A histidine on a strand of the target, a PqqD family protein from Pseudonocardia, lay where both chains of an antibody Fv converged, with an acidic loop and a largely nonpolar helical patch nearby. All structures and effects on binding described here were computed rather than measured.

Target: MLSVQPKIVEGLDLNELDDGMVVFSESTDTVHHLNHTAAVVLQFCDGTHDADAIAGFVAAAFGLADPPVGATKDCLEALNRQGLVS

Starting Fv: VH: QVHLVQSGSELKKPGASVKVSCKASGYSYTSESIKWVRQAPGQGLEWMGWIDTKTQKPAYAQGFTGRFVFSLDTSVDTAFLEISSLKTEDTGIYYCATRPRRRRRRPQRSGNLRNVWGRGTLVTVSS VL: QSVLTQPPSASGTPGQSVNISCSGSSSNMALIEVYWYQQLPGTAPKLLIYRGDERPSGVPDRFSGSKSDTSASLAISGLRSEDEADYYCATDGLIEPPGLFGGGTKLTVL

The predicted pose of the binder on its target:
């Protein structure tokens, strides 16, 4: 189900906040709050990066010594389960 | 500056309903969620869920999907918590709180993260 | 869902330092936001620390936070009698539904 290079689903209404992002999906009539990490992961889901690349971007964004590959994959799977990426 | 003004204490019998209000005062510069938090006597804090002020869609924590209804009247900047079929276990203080304001990336004046809480509404459910 | 564990109590003397721990059951704690709240007796909670180590405007710098992969800590230096309160760690998780509060730590200043 989750693509090797995840891409944000079309038609989402994204509202950035200091503590993350609120995402409204009109097609499912649902609202989600993403924490700052999940918001950053979502924003790199443009269909051109695999999970390892996105983990590298997360590491750079948060000043981490090592890319959090496992946690990033878990985040991508959670986003996919909620219909926010494919 | 945003303030959250909550309605007064309620004394109810089991089986009744209660509706707690949470009015935002200050100009509407936010499309912020309103969070609801319960604190039973002598207990810790418990997130109940939140309502998005832009879409008016609620989301409930596990255990709060039933007798608890969040709603919003945007014409008067007021959020509501309604609890039906009250039980003695519903006794506690109910807080509303804002979600933090969005920090702008640009050099325009952006405030620090703000997290505003109402003073709480005591709901007592007693036979 | 993660469970946030705090010691039920902590104590210190005026002028000393105290640390209050907050540990999760998940290795993903490094990627979730951790908040600290102070609740003075009879009052609503007040945000002290967000994102593990940042202070909102108006919070004294004697309150500081740190976070690792599995835990977070609130440090209070220069302890004062007015710091006697309940302290809660909290997280908002990756994607809602709502975050969790720790069980709270009652701080006594002796």
């Amino acid at each position: 189900m989750l693509s090797v290079q995840p891409k944000i689903v079309e038609g989402l209404d994204l509202n950035e906040l200091d503590d993350g992002m609120v995402v409204f999906s009109e097609s499912t009539d649902t609202v989600h709050h993403l924490n700052h990490t999940a918001a950053v992961v979502l924003q790199f889901c443009d269909g051109t990066h695999d999970a390892d690349a996105i983990a590298g971007f997360v590491a750079a964004a948060f000043g981490l010594a090592d890319p959090p590959v496992g946690a990033t994959k878990d985040c991508l799977e959670a986003l996919n389960r909620q219909g926010l990426v494919s | 500056q945003v303030h959250l003004v909550q309605s007064g204490s309620e004394l109810k019998k089991p089986g009744a309903s209660v509706k707690v209000s949470c009015k935002a005062s200050g100009y509407s510069y936010t499309s912020e969620s309103i969070k609801w938090v319960r604190q039973a006597p002598g207990q810790g804090l418990e997130w109940m869920g939140w309502i998005d002020t832009k879409t008016q869609k609620p989301a409930y924590a596990q255990g709060f999907t039933g007798r608890f209804v969040f709603s919003l009247d945007t014409s008067v900047d007021t959020a509501f918590l309604e609890i039906s079929s009250l039980k003695t276990e519903d006794t506690g203080i109910y807080y509303c709180a804002t979600r933090p304001r969005r920090r702008r990336r640009r050099p325009q004046r952006s405030g620090n993260l703000r997290n505003v809480w109402g003073r709480g509404t005591l709901v007592t459910v007693s036979s | 869902q993660s469970v946030l564990t705090q010691p039920p109590s902590a104590s210190g003397t005026p002028g000393q330092s105290v640390n209050i721990s907050c540990s999760g059951s998940s290795s993903n704690m490094a990627l979730i936001e951790v908040y600290w709240y102070q609740q003075l007796p009879g009052t609503a909670p007040k945000l002290l620390i967000y994102r593990g180590d940042e202070r909102p405007s108006g919070v004294p710098d004697r309150f500081s936070g740190s976070k690792s992969d599995t835990s977070a800590s609130l440090a209070i230096s220069g302890l004062r009698s007015e710091d006697e309160a309940d302290y809660y760690c909290a997280t908002d998780g990756l994607i809602e539904p709502p975050g969790l509060f720790g069980g709270g730590t009652k701080l006594t200043v002796l």

Numbering is sequential along each chain; binder residues are marked VH or VL, and unmarked residues, such as that histidine, His33, belong to the target. Each step began from the running best, and only improvements were carried forward.

When VH D52Y+R99Y and VL G93K were introduced in the first step, the predicted complex was about as tight as before. VH Tyr52 left Val31 for Asn15 and Val22, VH Tyr99 gave up a salt bridge to Asp19 and a hydrogen bond to His33, and VL Lys93 only grazed Asn35. A new bridge from VH Lys35 to Asp19 may have helped offset the losses.

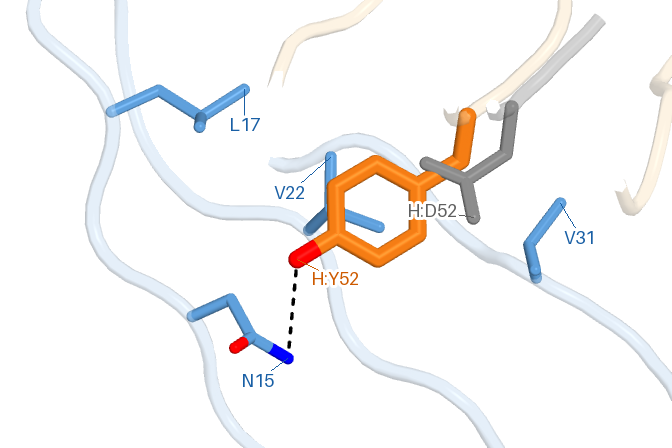
VH D52Y, old side chain gray and new orange, with target Asn15, Leu17, Val22 and Val31 in blue. Dashes in these pictures mark polar contacts in a single prediction; the discussion ignores those that don't recur across predictions.

The modelled interface after VH E32Y was more stable, and the mutation was kept. Neither residue at this CDR-H1 position touched the target consistently, so the contacts do not explain the gain.

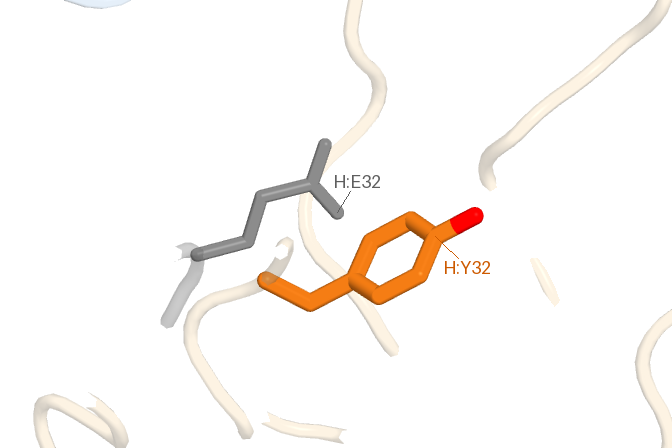
VH E32Y, with no target residue near enough to draw.

In predicted binding, the VL E33H+D92G+E96N variant was severely impaired. The original residues had hydrogen-bonded to His36, Asn35 and His33, respectively, each bond involving backbone. The variant could not be placed reliably, and no single mutation could be blamed.

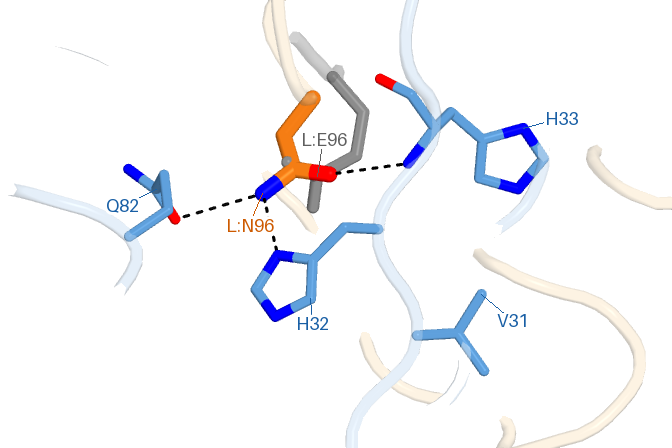
VL E96N with target Val31, His32, His33 and Gln82.

With VH R101Y and VL I95H present, the binder's hold was expected to loosen greatly. VH Arg101 had rested on Leu17, and VL Ile95, in CDR-L3, against Leu34, Ala78, Leu79 and Gln82. No dependable arrangement emerged, but a polar imidazole plausibly suited that mostly aliphatic patch poorly.

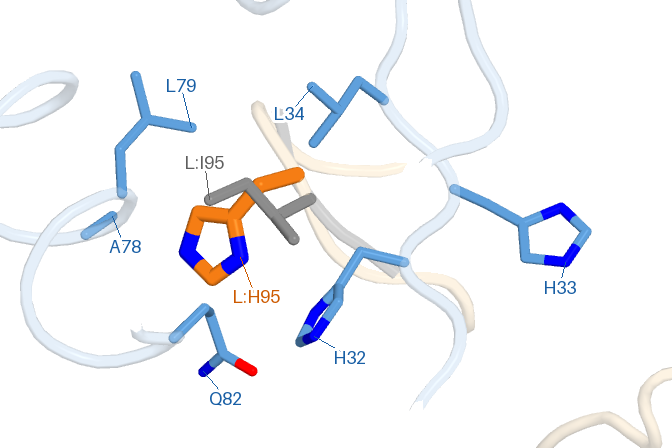
VL I95H with target Leu34, Ala78, Leu79 and Gln82.

With VH K54R, computed binding came out about equal to the running best. In CDR-H2, a hydrogen bond to Asn15 gave way to a salt bridge with Asp13, apparently an even exchange.

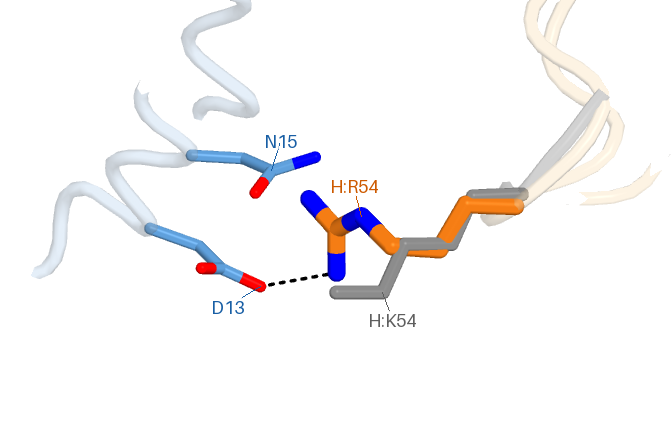
VH K54R with target Asp13 and Asn15.

When VH D52Y was introduced alone, the predicted complex was weaker. The tyrosine kept Val31, reached Val22 and hydrogen-bonded to Asn15. These added contacts left the decline unexplained: touching more of a target need not mean holding it better.

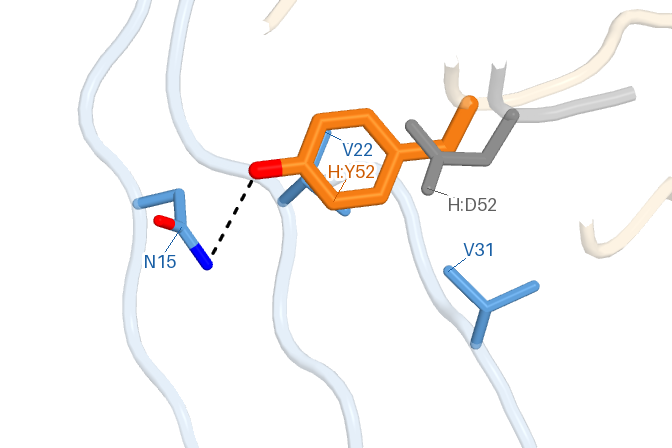
VH D52Y with target Asn15, Val22 and Val31.

After VH R101G+R104Q, the modelled interface was about as stable as before. These CDR-H3 arginines had lain against Leu17 and Asp18, respectively. Their replacements made little or no contact, suggesting that the packing had contributed little.

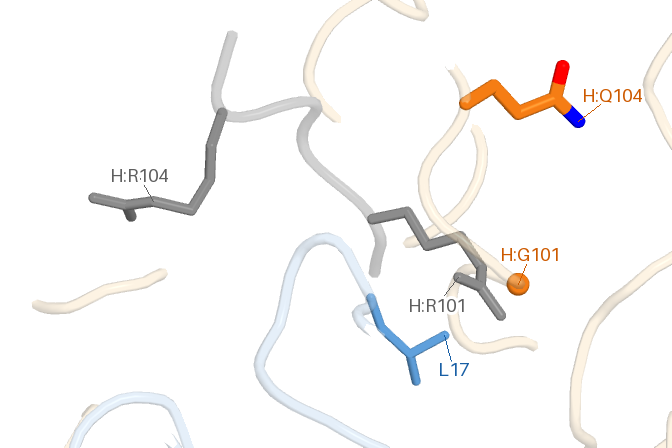
VH R101G+R104Q with target Leu17, the old binder overlaid on the new pose.

As for binding, the VL E33Q variant was predicted to be essentially unchanged. The neutral amide in CDR-L1 still lay against His36, and losing the hydrogen bond to that residue's backbone carried no evident cost.

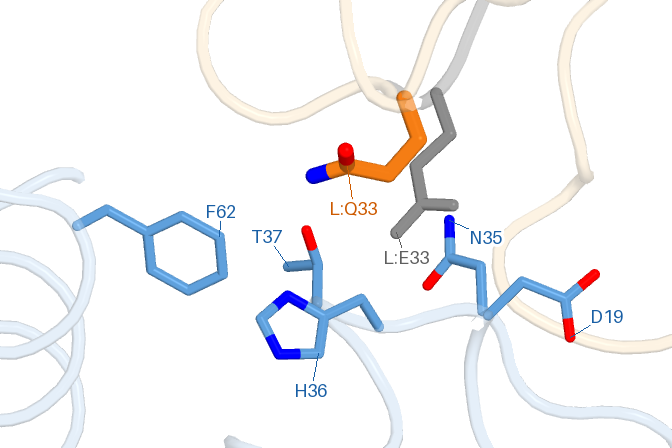
VL E33Q with target Asp19, Asn35, His36 and Thr37.

Given VH R99K and VL L94Y+I95Y, the hold was expected to loosen. VH Lys99 kept the Asp19 bridge but left His33. VL Tyr94 preserved its backbone bond to Asn35 while trading Ala38 for Ala71 and Asp74. VL Tyr95 hydrogen-bonded to Gln82 but lost Ala78 and Leu79. The new polar contacts may have been poor compensation for close aliphatic packing.

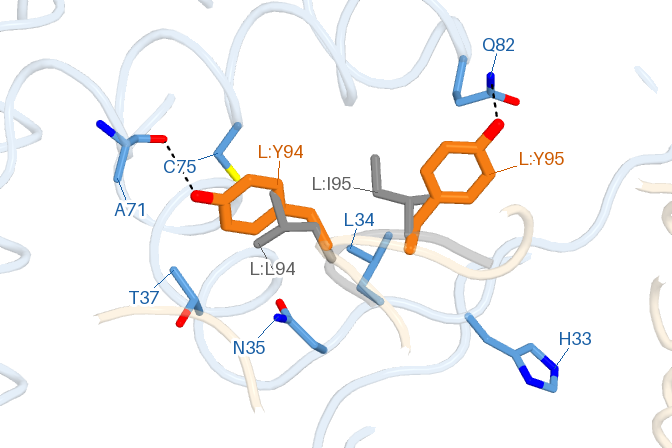
VL L94Y+I95Y with target Leu34, Asn35, Ala71, Cys75 and Gln82.

With VH W50R+D52F+R104Y, computed binding came out weaker than for the running best. VH Trp50 had covered strand residues Val22, Val31, His32 and His33, while VH Asp52 had touched Val31 and VH Arg104 had touched Asp18. Replacing the broad indole with a charged group was one possible cause, though the variant's placement was uncertain.

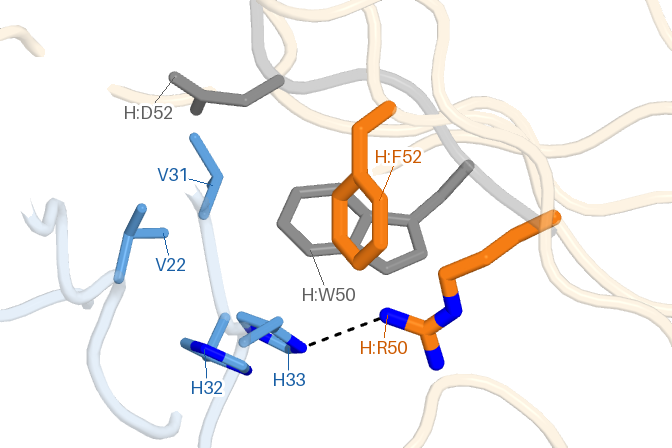
VH W50R+D52F with target Val22, Val31, His32 and His33.

When VH L113F and VL D92E+E96D were introduced, the predicted complex was tighter, and it became the running best. VH Phe113 lay against Asp18 and Asp19, where leucine had made no lasting contact. VL Glu92 retained the backbone hydrogen bond to Asn35. The shorter VL Asp96 kept its main-chain pairing with His33 and added hydrogen bonds to His32 and the His33 backbone. Better loop coverage and a better placed carboxylate could both have contributed.

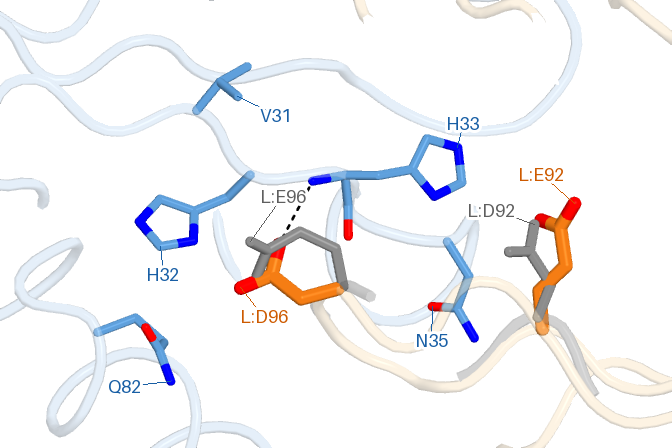
VL D92E+E96D with target His32, His33 and Asn35.

The modelled interface after VH K54R and VL E33Q was more stable, and both were kept. VH Arg54 maintained the Asp13 bridge that lysine had by then formed, and also reached Phe24. VL Gln33 stayed against His36 while removing a negative charge near Asp19, plausibly easing repulsion. Each mutation had been neutral alone, so the benefit seemed to depend on their pairing or on the intervening changes.

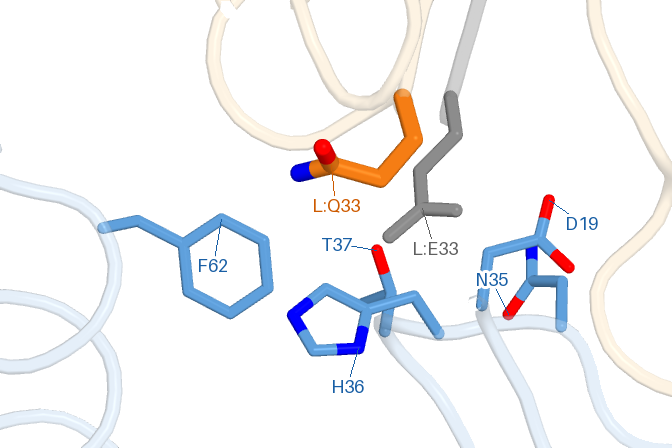
VL E33Q with target Asp19, Asn35, His36 and Phe62.

In predicted binding, the variant with VH R102I and VL I95F was severely impaired. VH Arg102 had stretched along Glu16, Leu17 and Asp18, forming a salt bridge with Glu16, and VL Ile95 had occupied the patch around Leu79. With no reliable structure for the variant, lost charge pairing and an ill-fitting ring both remained possible causes.

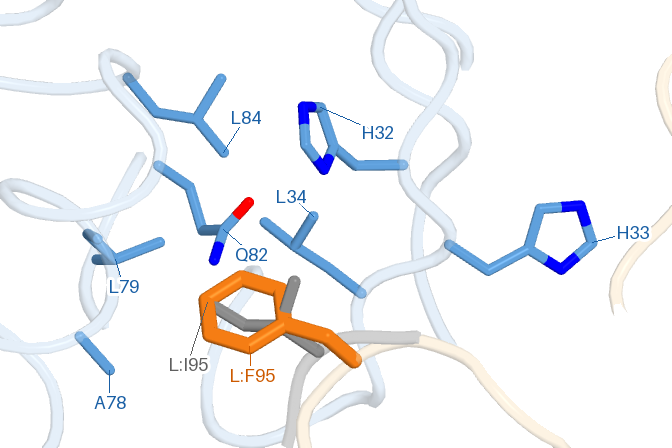
VL I95F with target Leu34, Ala78, Leu79 and Gln82.

Once VH R103K+R104H and VL I95W were present, the hold was expected to loosen sharply. The two VH positions had little contact before or after. VL Trp95 touched Cys75 and Ala78 but abandoned His32, Leu34, Leu79 and Gln82, and neighbouring VL Asp96 lost its bond to His32. The indole was probably too bulky for the isoleucine's place.

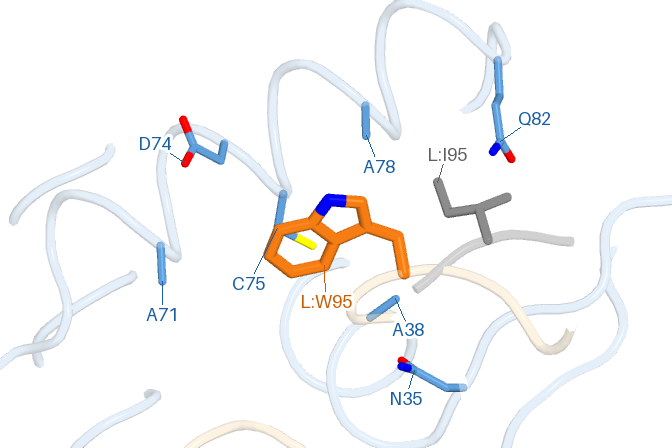
VL I95W with target Cys75, Ala78 and Gln82.

With VL E92S, computed binding fell below that of the running best. The backbone bond to Asn35 survived, but contacts shifted elsewhere: VH Trp50 replaced VH Asp52 in bonding to His33, VL Arg51 left Asp19, and VL Ile95 left His32. The glutamate may therefore have supported the interface indirectly.

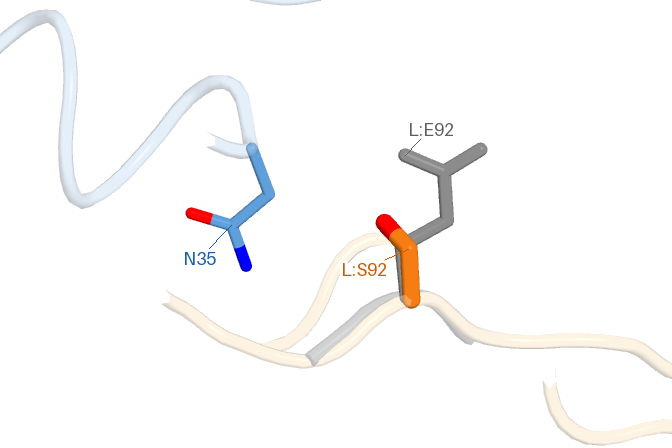
VL E92S with target Asn35.

When VH D52Y+R101Y was introduced, the predicted complex was scarcely different in strength. VH Tyr52 spread from Val31 across His32 and His33, bonding to the latter's backbone, and VH Tyr101 settled on Leu17. Possibly cancelling these gains, VH Trp50, VH Thr55 and VH Arg102 lost packing against His33, Phe24 and Glu16, respectively.

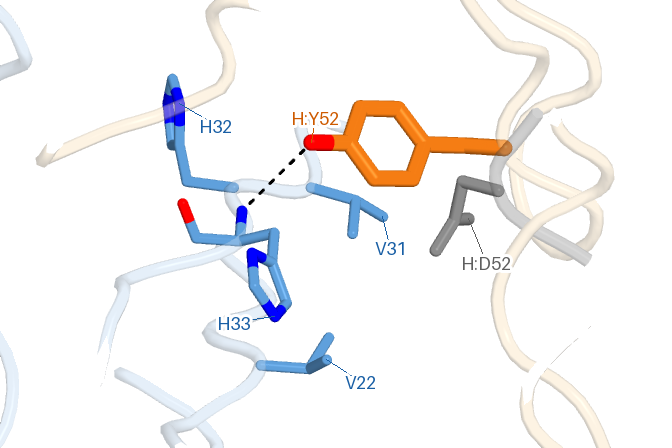
VH D52Y with target Val22, Val31, His32 and His33.

After VH R101Y+R104Y and VL D96L, the modelled interface was far less stable. VH Tyr101 reached Asn15 and Leu17, and VH position 104 remained disengaged. VL Leu96 lost every contact the aspartate had made with His32 and His33, including the main-chain pairing. Loss of that polar anchor was the likeliest cause, although the mutation was not tested alone.

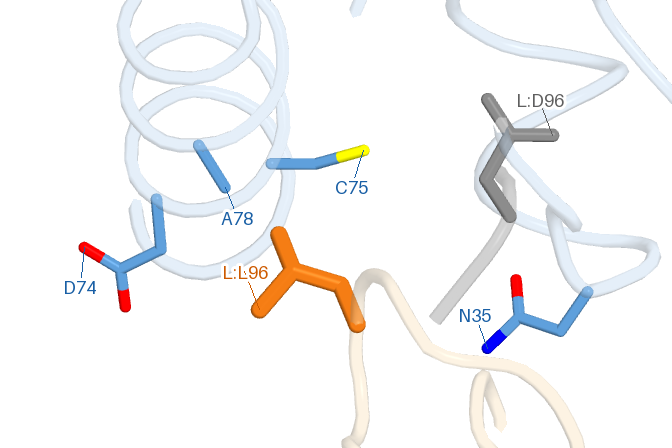
VL D96L with target Asn35, Asp74, Cys75 and Ala78, the old binder overlaid on the new pose.

The best design overall carried VH E32Y+K54R+L113F and VL E33Q+D92E+E96D. It was predicted to bind far better than the starting Fv, with moderate confidence in the modelled interface.

Final Fv: VH: QVHLVQSGSELKKPGASVKVSCKASGYSYTSYSIKWVRQAPGQGLEWMGWIDTRTQKPAYAQGFTGRFVFSLDTSVDTAFLEISSLKTEDTGIYYCATRPRRRRRRPQRSGNFRNVWGRGTLVTVSS VL: QSVLTQPPSASGTPGQSVNISCSGSSSNMALIQVYWYQQLPGTAPKLLIYRGDERPSGVPDRFSGSKSDTSASLAISGLRSEDEADYYCATEGLIDPPGLFGGGTKLTVL

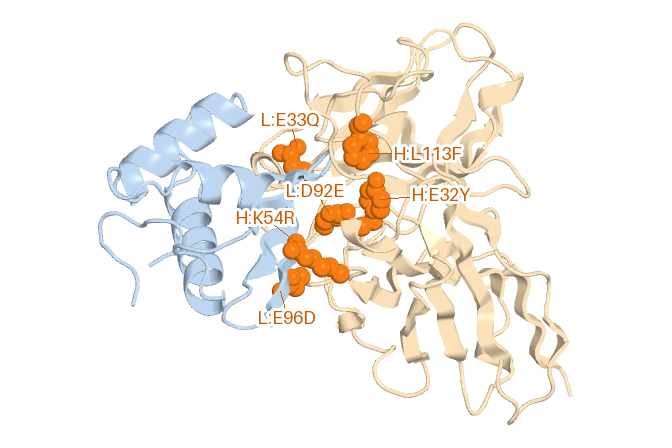
The whole final complex, target pale blue and binder pale orange, with side chains that differ from the start as orange spheres.

The predictions favored a binder whose CDR-L3 followed the target from His32 to Asn35 through backbone hydrogen bonds, with glutamate at VL 92, a short carboxylate at VL 96, and aliphatic VL Leu94 and VL Ile95 against the helices. VL Leu31 extended that nonpolar packing, while VH Trp50 and VH Asp52 met His33. Toward the acidic stretch from Asp13 to Asp19, the favored design offered arginines at VH 54 and 102, a phenyl ring at VH 113 and a neutral amide at VL 33. Tyrosine at VH 32 helped without steady contact.

The predictions disfavored every variant with a ring at VL 95, a neutral residue at VL 96 or arginine at VH 50, though these always came with other mutations. Serine at VL 92 was unfavorable by itself, and no variant with tyrosine at VH 52 improved predicted binding, despite that residue's wider reach.